Researcher: Which surface of the target does this nanobody cover? The target is UPF0235 protein ASD45_18415 from Hyphomicrobiales.

Its sequence is: MNPRPWLAVAGGVMLEVRLTPKGGRDAIDGVETLSDGRSVLKVRVRAAPREGEANEALCRLIAKSLSVALRDVALTGGATSRVKRLTISGDAPRLIAALEKLGASR

The starting binder is: QVQLVETGGGLVQPGGSLRLSCTASGFYISFAYMNWVRQAPGKGLEWLSGISQFEGTTSYADSVKGRFTISRDNAKNTLYLQMNSLQPDDTAVYFCARSLFRPASGSLEYMDYWGQGTQVTVSS

In silico complex, binder last:
């Protein structure tokens, strides 16, 4: 996959996610390229799309999937958009390796 | 179009109190790491306090611990700094700032958006 929905920086990883609320269950569905050329990690959550419920569920799922604490995950863009930007604090090489596995599970 | 706007600065006598506000737009502060930082005249930036996303765990620099209290109102998307027992060396421009990553204690690293600052002057 040429573009990745994630980027390593000194403090950790920036990650772009397409979030589908009310998706039946919490799941990460792999990497997809959007019609505008951006790559996103596809994520579904059971939570309703209202006032932070879906966003909090997203952050919890990402934290669990990357084996980091919830406090290491922040939502830094797209709060009202289905395409979200997350930042994950930690060791970037380790986080990237985990993200590569999640993206490949498609 | 992230914006942070501080208000509440002013002139106060030694021993006095002041409450700063920082209203955010373009993101929800409940999902982000938020901080107060100050710059005294002729000095560098000094991190004062932070509040984490979600549960809102707070932390403070030793220089202000016990005198300053960080808090937030998620419904108003507003960060606060209650400052008590102010002394002349608290005179500074006070900034709120968002950090991209969970900062190391006292670190200014990874702050991507800053407010314009509000002046606090402690003088008789």

Modeller: It covers several strands, their neighbouring loops and two helical patches. All structures and binding effects here are computed estimates that still need experimental testing. Numbering runs sequentially along each chain, with no antibody scheme. Each round is compared with the parent, the best design so far.

Researcher: What does Q to F at position 53, in CDR2, do?

Modeller: It scores below the parent and is dropped. The binder's Q53 hydrogen-bonds to the target backbone at L70, R71 and V73. With phenylalanine, no reliable binding arrangement emerges, perhaps because the ring is too bulky so near that backbone.

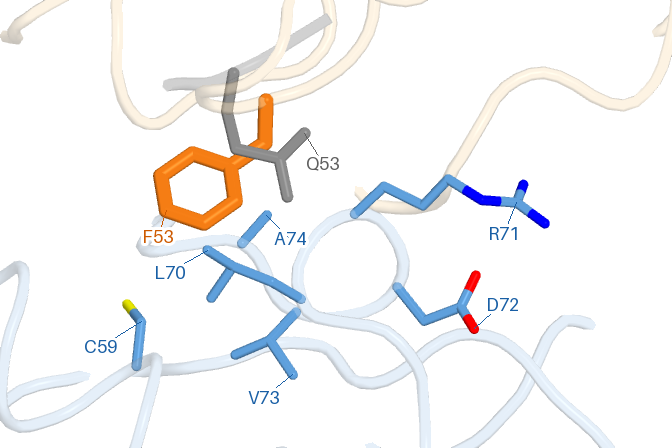
Q to F at position 53, with the old side chain gray, the new one orange, and target residues including L70, R71 and V73 blue. Only one of the repeated predictions is pictured each time, with dashes for its possible hydrogen bonds; the description keeps to bonds found in a majority of the models.

Researcher: And S to E at position 52, also in CDR2?

Modeller: That scores far above the parent and replaces it. Serine has no stable contact, while glutamate just grazes the target's R71. Attraction between opposite charges may help, though so faint a contact hardly explains the size of the gain.

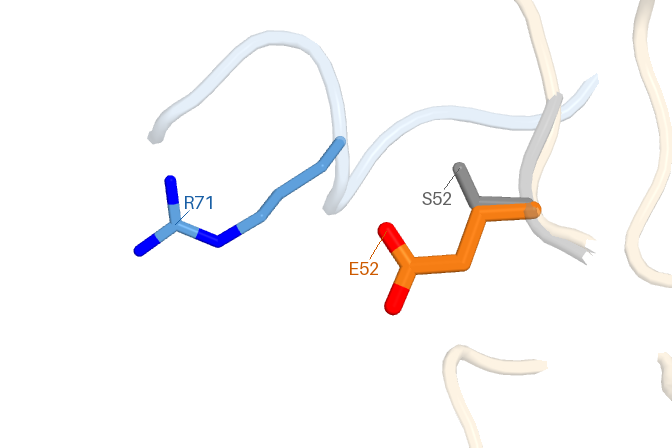
S to E at position 52, beside target R71.

Researcher: What about Q to P at position 53 with L to P at position 100, in CDR3?

Modeller: The pair scores above the parent, and both are kept. The binder's P53 gives up glutamine's hydrogen bonds but still rests against target R71. Its P100 loses contact with target T76 while keeping a backbone hydrogen bond to T87. Prolines may stiffen the loops in a suitable shape, but neither mutation can be credited alone.

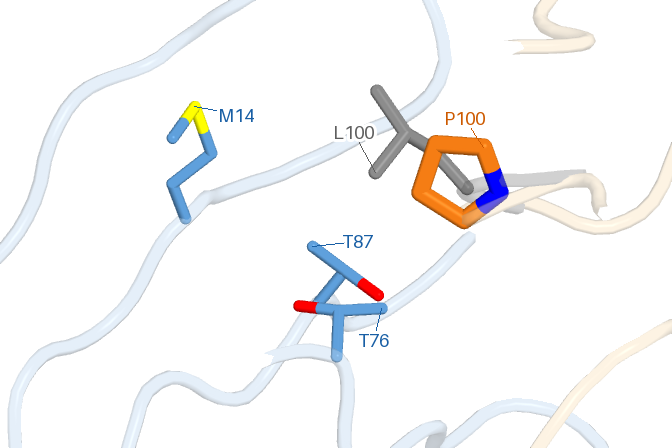
L to P at position 100, with target M14, T76 and T87.

Researcher: How does Y to R at position 28, in CDR1, fare with F to Y at position 54, in CDR2?

Modeller: About level with the parent, which stays. Binder position 28 loses a hydrogen bond to target E51 and most of its contact with A79. The new tyrosine trades target E56 for R71 and V73, hydrogen-bonding to the latter's backbone. These changes may cancel, or each may matter little.

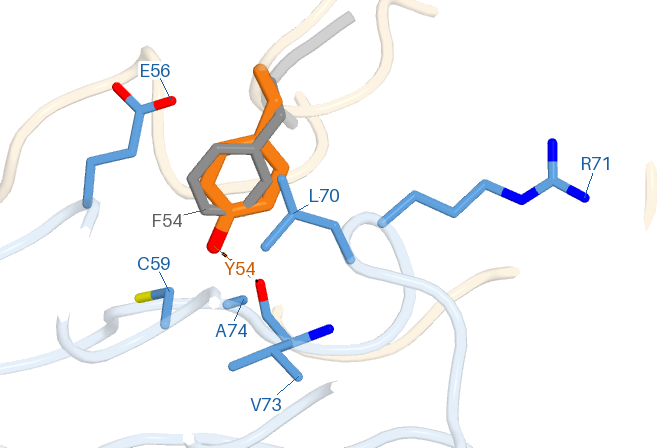
F to Y at position 54, with target E56, C59, L70, R71 and V73.

Researcher: Take E to N at position 52 with R to A at position 102, in CDR3.

Modeller: This round scores below the parent. Asparagine only brushes target R71, against which glutamate now packs. Alanine keeps the backbone hydrogen bond to target S89 but loses the salt bridge to D72. Both mutations remove a complementary charge, so either could be responsible.

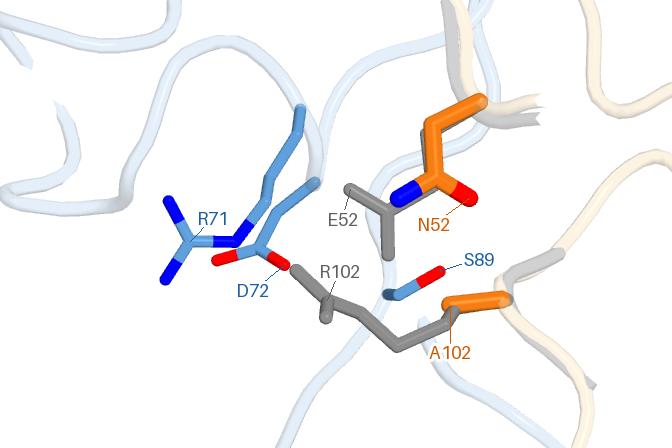
R to A at position 102 and E to N at position 52, with target R71, D72 and S89.

Researcher: What happens with R to N at position 98, in CDR3?

Modeller: It scores below the parent. The binder's R98 lies against target T76 and hydrogen-bonds to its backbone, whereas asparagine makes no lasting contact. Arginine's reach apparently outweighs any repulsion from the target's nearby R85.

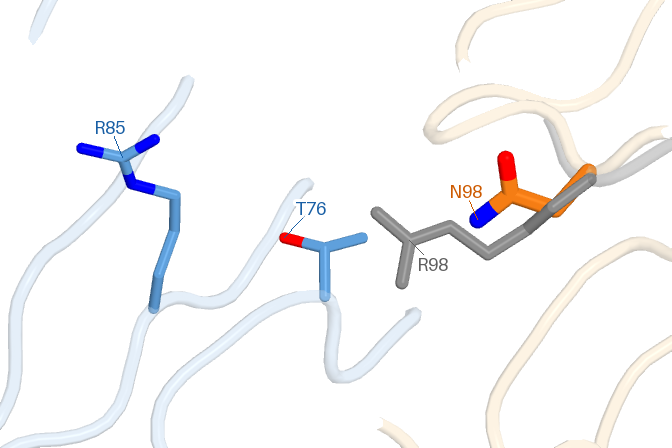
R to N at position 98, near target T76 and R85.

Researcher: And F to Y at position 31, in CDR1, with R to P at position 102?

Modeller: Together they score far below the parent. The binder's F31 normally sits against target N55, E56 and L75, and its R102 bonds to target D72 and S89. The variant cannot be placed with confidence. The added hydroxyl might crowd its site, and proline lacks both the charge and a backbone NH, but their effects cannot be separated.

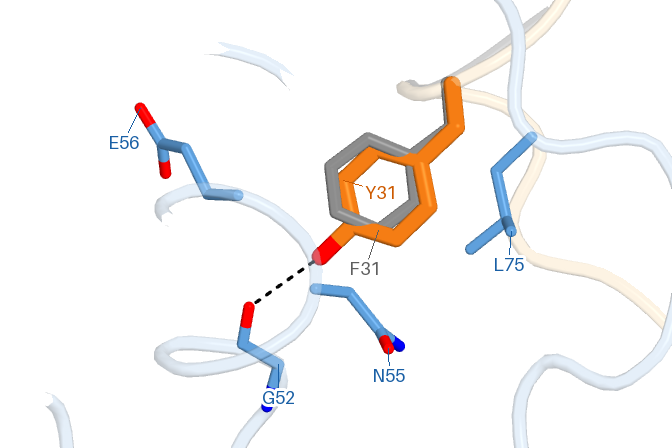
F to Y at position 31, with target G52, N55, E56 and L75.

Researcher: What about F to V at position 101, in CDR3?

Modeller: Valine scores below the parent. The phenylalanine spans target V9, G11, G12, V13, T87, I88 and S89, while valine reaches only G11 and S89. The binder's P100 also loses its backbone bond to target T87, suggesting that the ring both fills this site and steadies the loop.

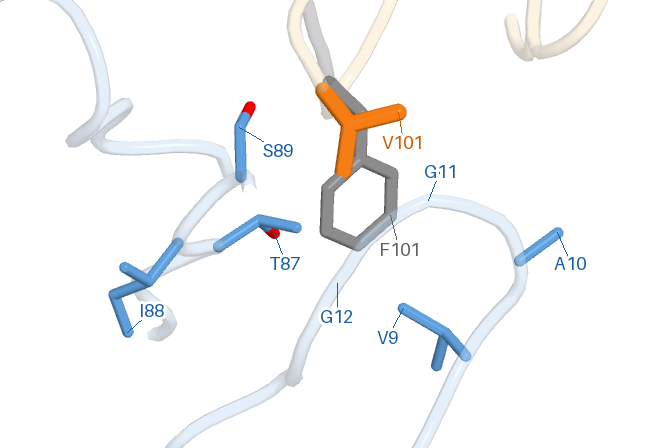
F to V at position 101, with target V9, G11, T87 and S89.

Researcher: Suppose we pair F to Q at position 101 with Y to N at position 110, also in CDR3.

Modeller: The result scores far below the parent, with no dependable pose. It removes the ring just discussed and the binder's Y110, which covers target A10 and G11. Smaller polar amides probably substitute poorly for flat rings against this glycine-rich loop.

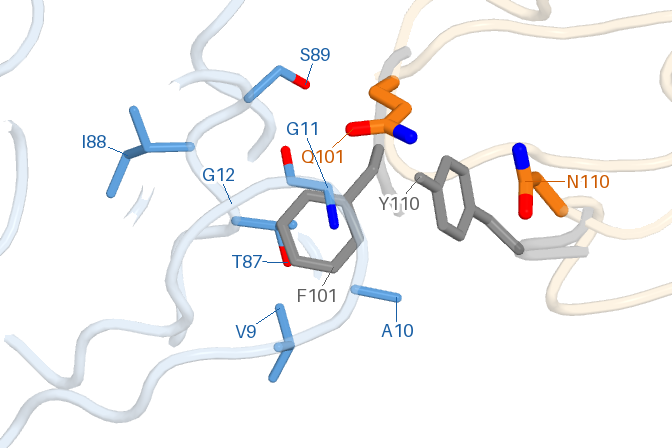
F to Q at position 101 and Y to N at position 110, with target V9, A10, G11 and G12.

Researcher: How about A to I at position 32 with Y to L at position 33, both in CDR1?

Modeller: That scores above the parent and becomes the new one. Isoleucine packs against target A74, which alanine scarcely reaches. Leucine loses tyrosine's contact with target A74 and its hydrogen bond to the R71 backbone, while the binder's P100 gains contact with target T76. Better hydrophobic packing may outweigh the lost bond, though neither mutation is tested alone.

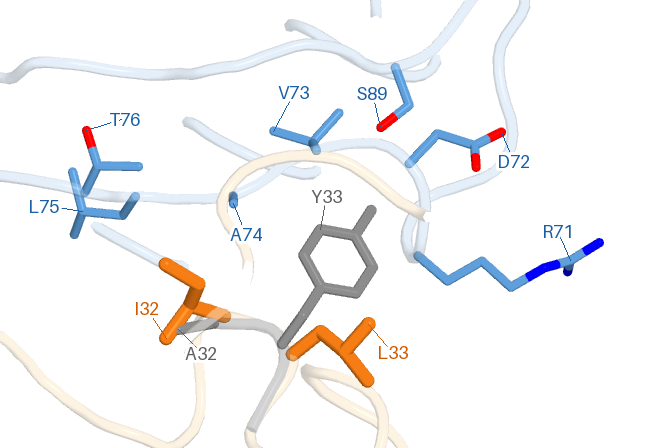
Y to L at position 33 and A to I at position 32, with target R71, A74 and T76.

Researcher: What does E to D at position 52 do?

Modeller: It scores about the same as the parent, so glutamate stays. Both acids lie against target R71, suggesting that charge matters more than length. The binder's R102 and Y110 gain hydrogen bonds to the target backbone at R71 and G11, without evident benefit.

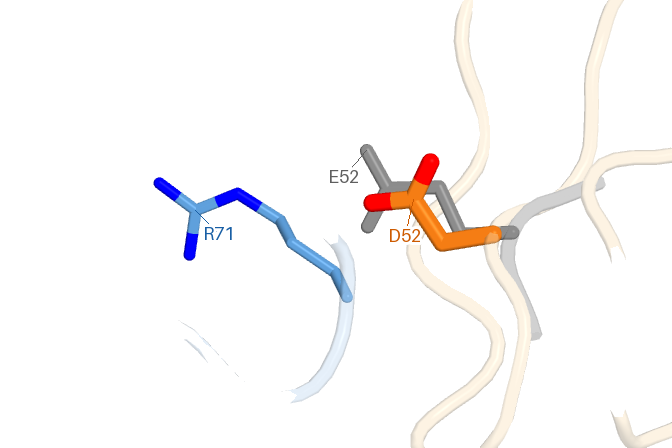
E to D at position 52, beside target R71.

Researcher: And F to S at position 31 with F to Y at position 101?

Modeller: This pair scores below the parent. Serine retains its contact and backbone bond with target L75 but loses N55 and E56. Tyrosine keeps phenylalanine's contacts except target S89, and the binder's Y28 picks up target E51. Lost packing at either mutated position could explain the drop.

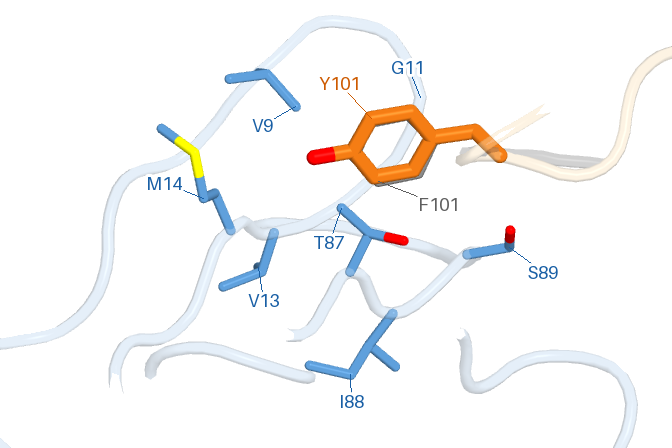
F to Y at position 101, with target V9, V13, T87 and S89.

Researcher: What if F to W at position 31 accompanies F to Y at position 101?

Modeller: Then the design scores far below the parent. Tryptophan keeps target N55 and L75 but exchanges E56 for G52, and tyrosine adds a hydrogen bond to the target's V13 backbone. Since the previous round shares that tyrosine, tryptophan appears less suitable than serine in this setting, possibly because it is too large.

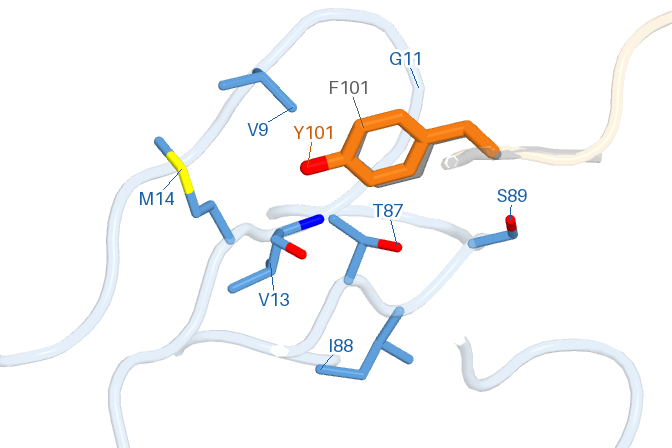
F to Y at position 101, with target G11, V13, M14 and I88.

Researcher: And F to I at position 31 alone?

Modeller: It scores below the parent. Isoleucine holds on to target L75 but loses N55 and E56, and a new bond from the binder's Y110 to the target's G11 backbone does not compensate. Hydrophobicity alone seems insufficient without phenylalanine's reach to the helix.

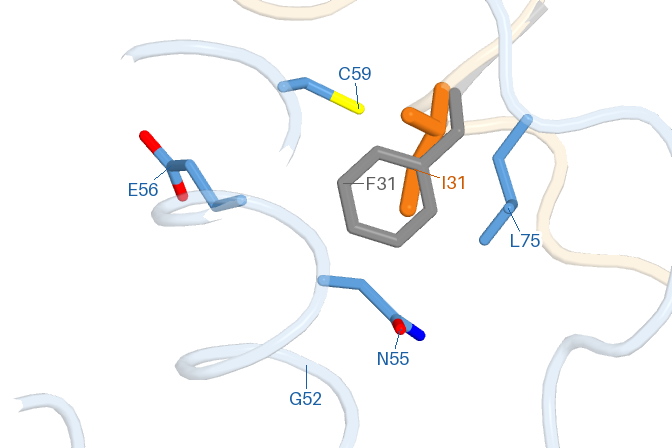
F to I at position 31, with target N55, E56 and L75.

Researcher: How does R to L at position 98 fare with F to V at position 101?

Modeller: Far below the parent. Leucine loses arginine's hold on target T76, valine touches only target G11, and the binder's P100 again loses its bond to target T87. Mutating either position alone already scores lower, so the costs plausibly accumulate.

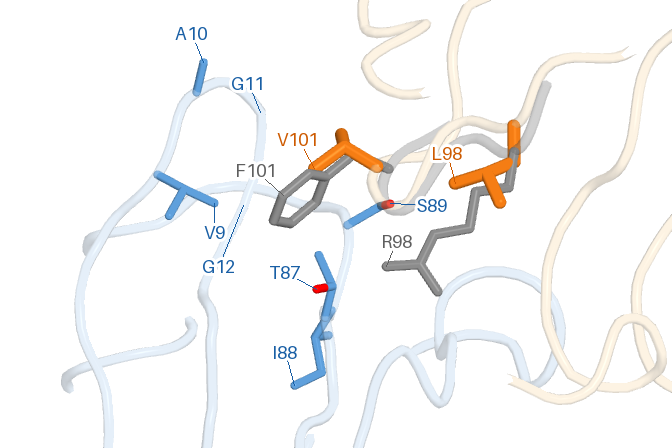
F to V at position 101 and R to L at position 98, with target G11, T87 and S89.

Researcher: What about P to L at position 100 with R to A at position 102?

Modeller: The combination scores far below the parent. Backbone bonds to target T87 and S89 survive, but leucine no longer packs against T87. Alanine loses the salt bridge to target D72 and the packing against R71, D72 and S89. Lost charge pairing and a looser loop may both contribute.

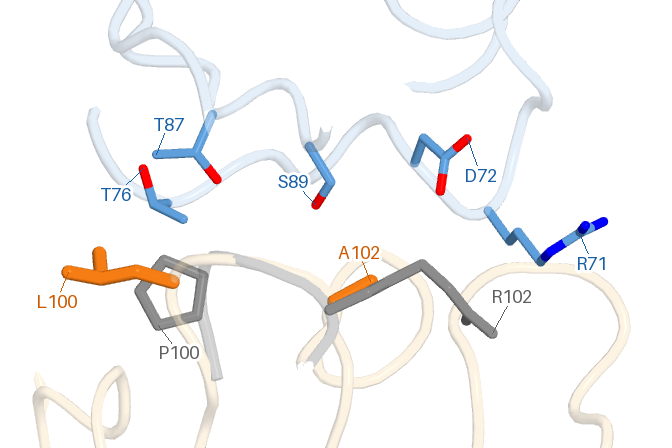
P to L at position 100 and R to A at position 102, with target R71, D72, T76, T87 and S89.

Researcher: Which design is best overall?

Modeller: The one carrying S to E at position 52, Q to P at position 53, L to P at position 100, A to I at position 32 and Y to L at position 33. It scores far above the start, with a confidently predicted interface.

Its sequence is: QVQLVETGGGLVQPGGSLRLSCTASGFYISFILMNWVRQAPGKGLEWLSGIEPFEGTTSYADSVKGRFTISRDNAKNTLYLQMNSLQPDDTAVYFCARSPFRPASGSLEYMDYWGQGTQVTVSS

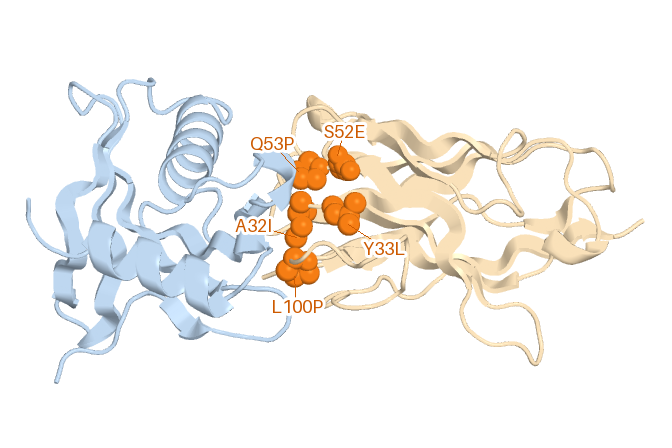
The whole final complex, with the target pale blue, the binder pale orange and side chains that differ from the start as orange spheres.

Researcher: What does this target want from a binder?

Modeller: The predictions favor phenylalanine at two binder positions: 31, against target N55, E56 and L75, and 101, between the target's glycine-rich loop and its T87 to S89 strand. They favor an acid at binder position 52 beside target R71, and arginine at 98 reaching the target's T76 backbone.

With support only from paired mutations, they also favor the binder's R102 opposite target D72, its prolines at 53 and 100, and its I32, alongside L33, over target A74. The binder's aromatic F54 and Y110 complete the footprint, and tyrosine appears tolerable at 54.

They argue against a bulky ring at binder position 53, shrinking or enlarging the ring at 31, a small side chain at 101, and removing the charges at 52, 98 and 102.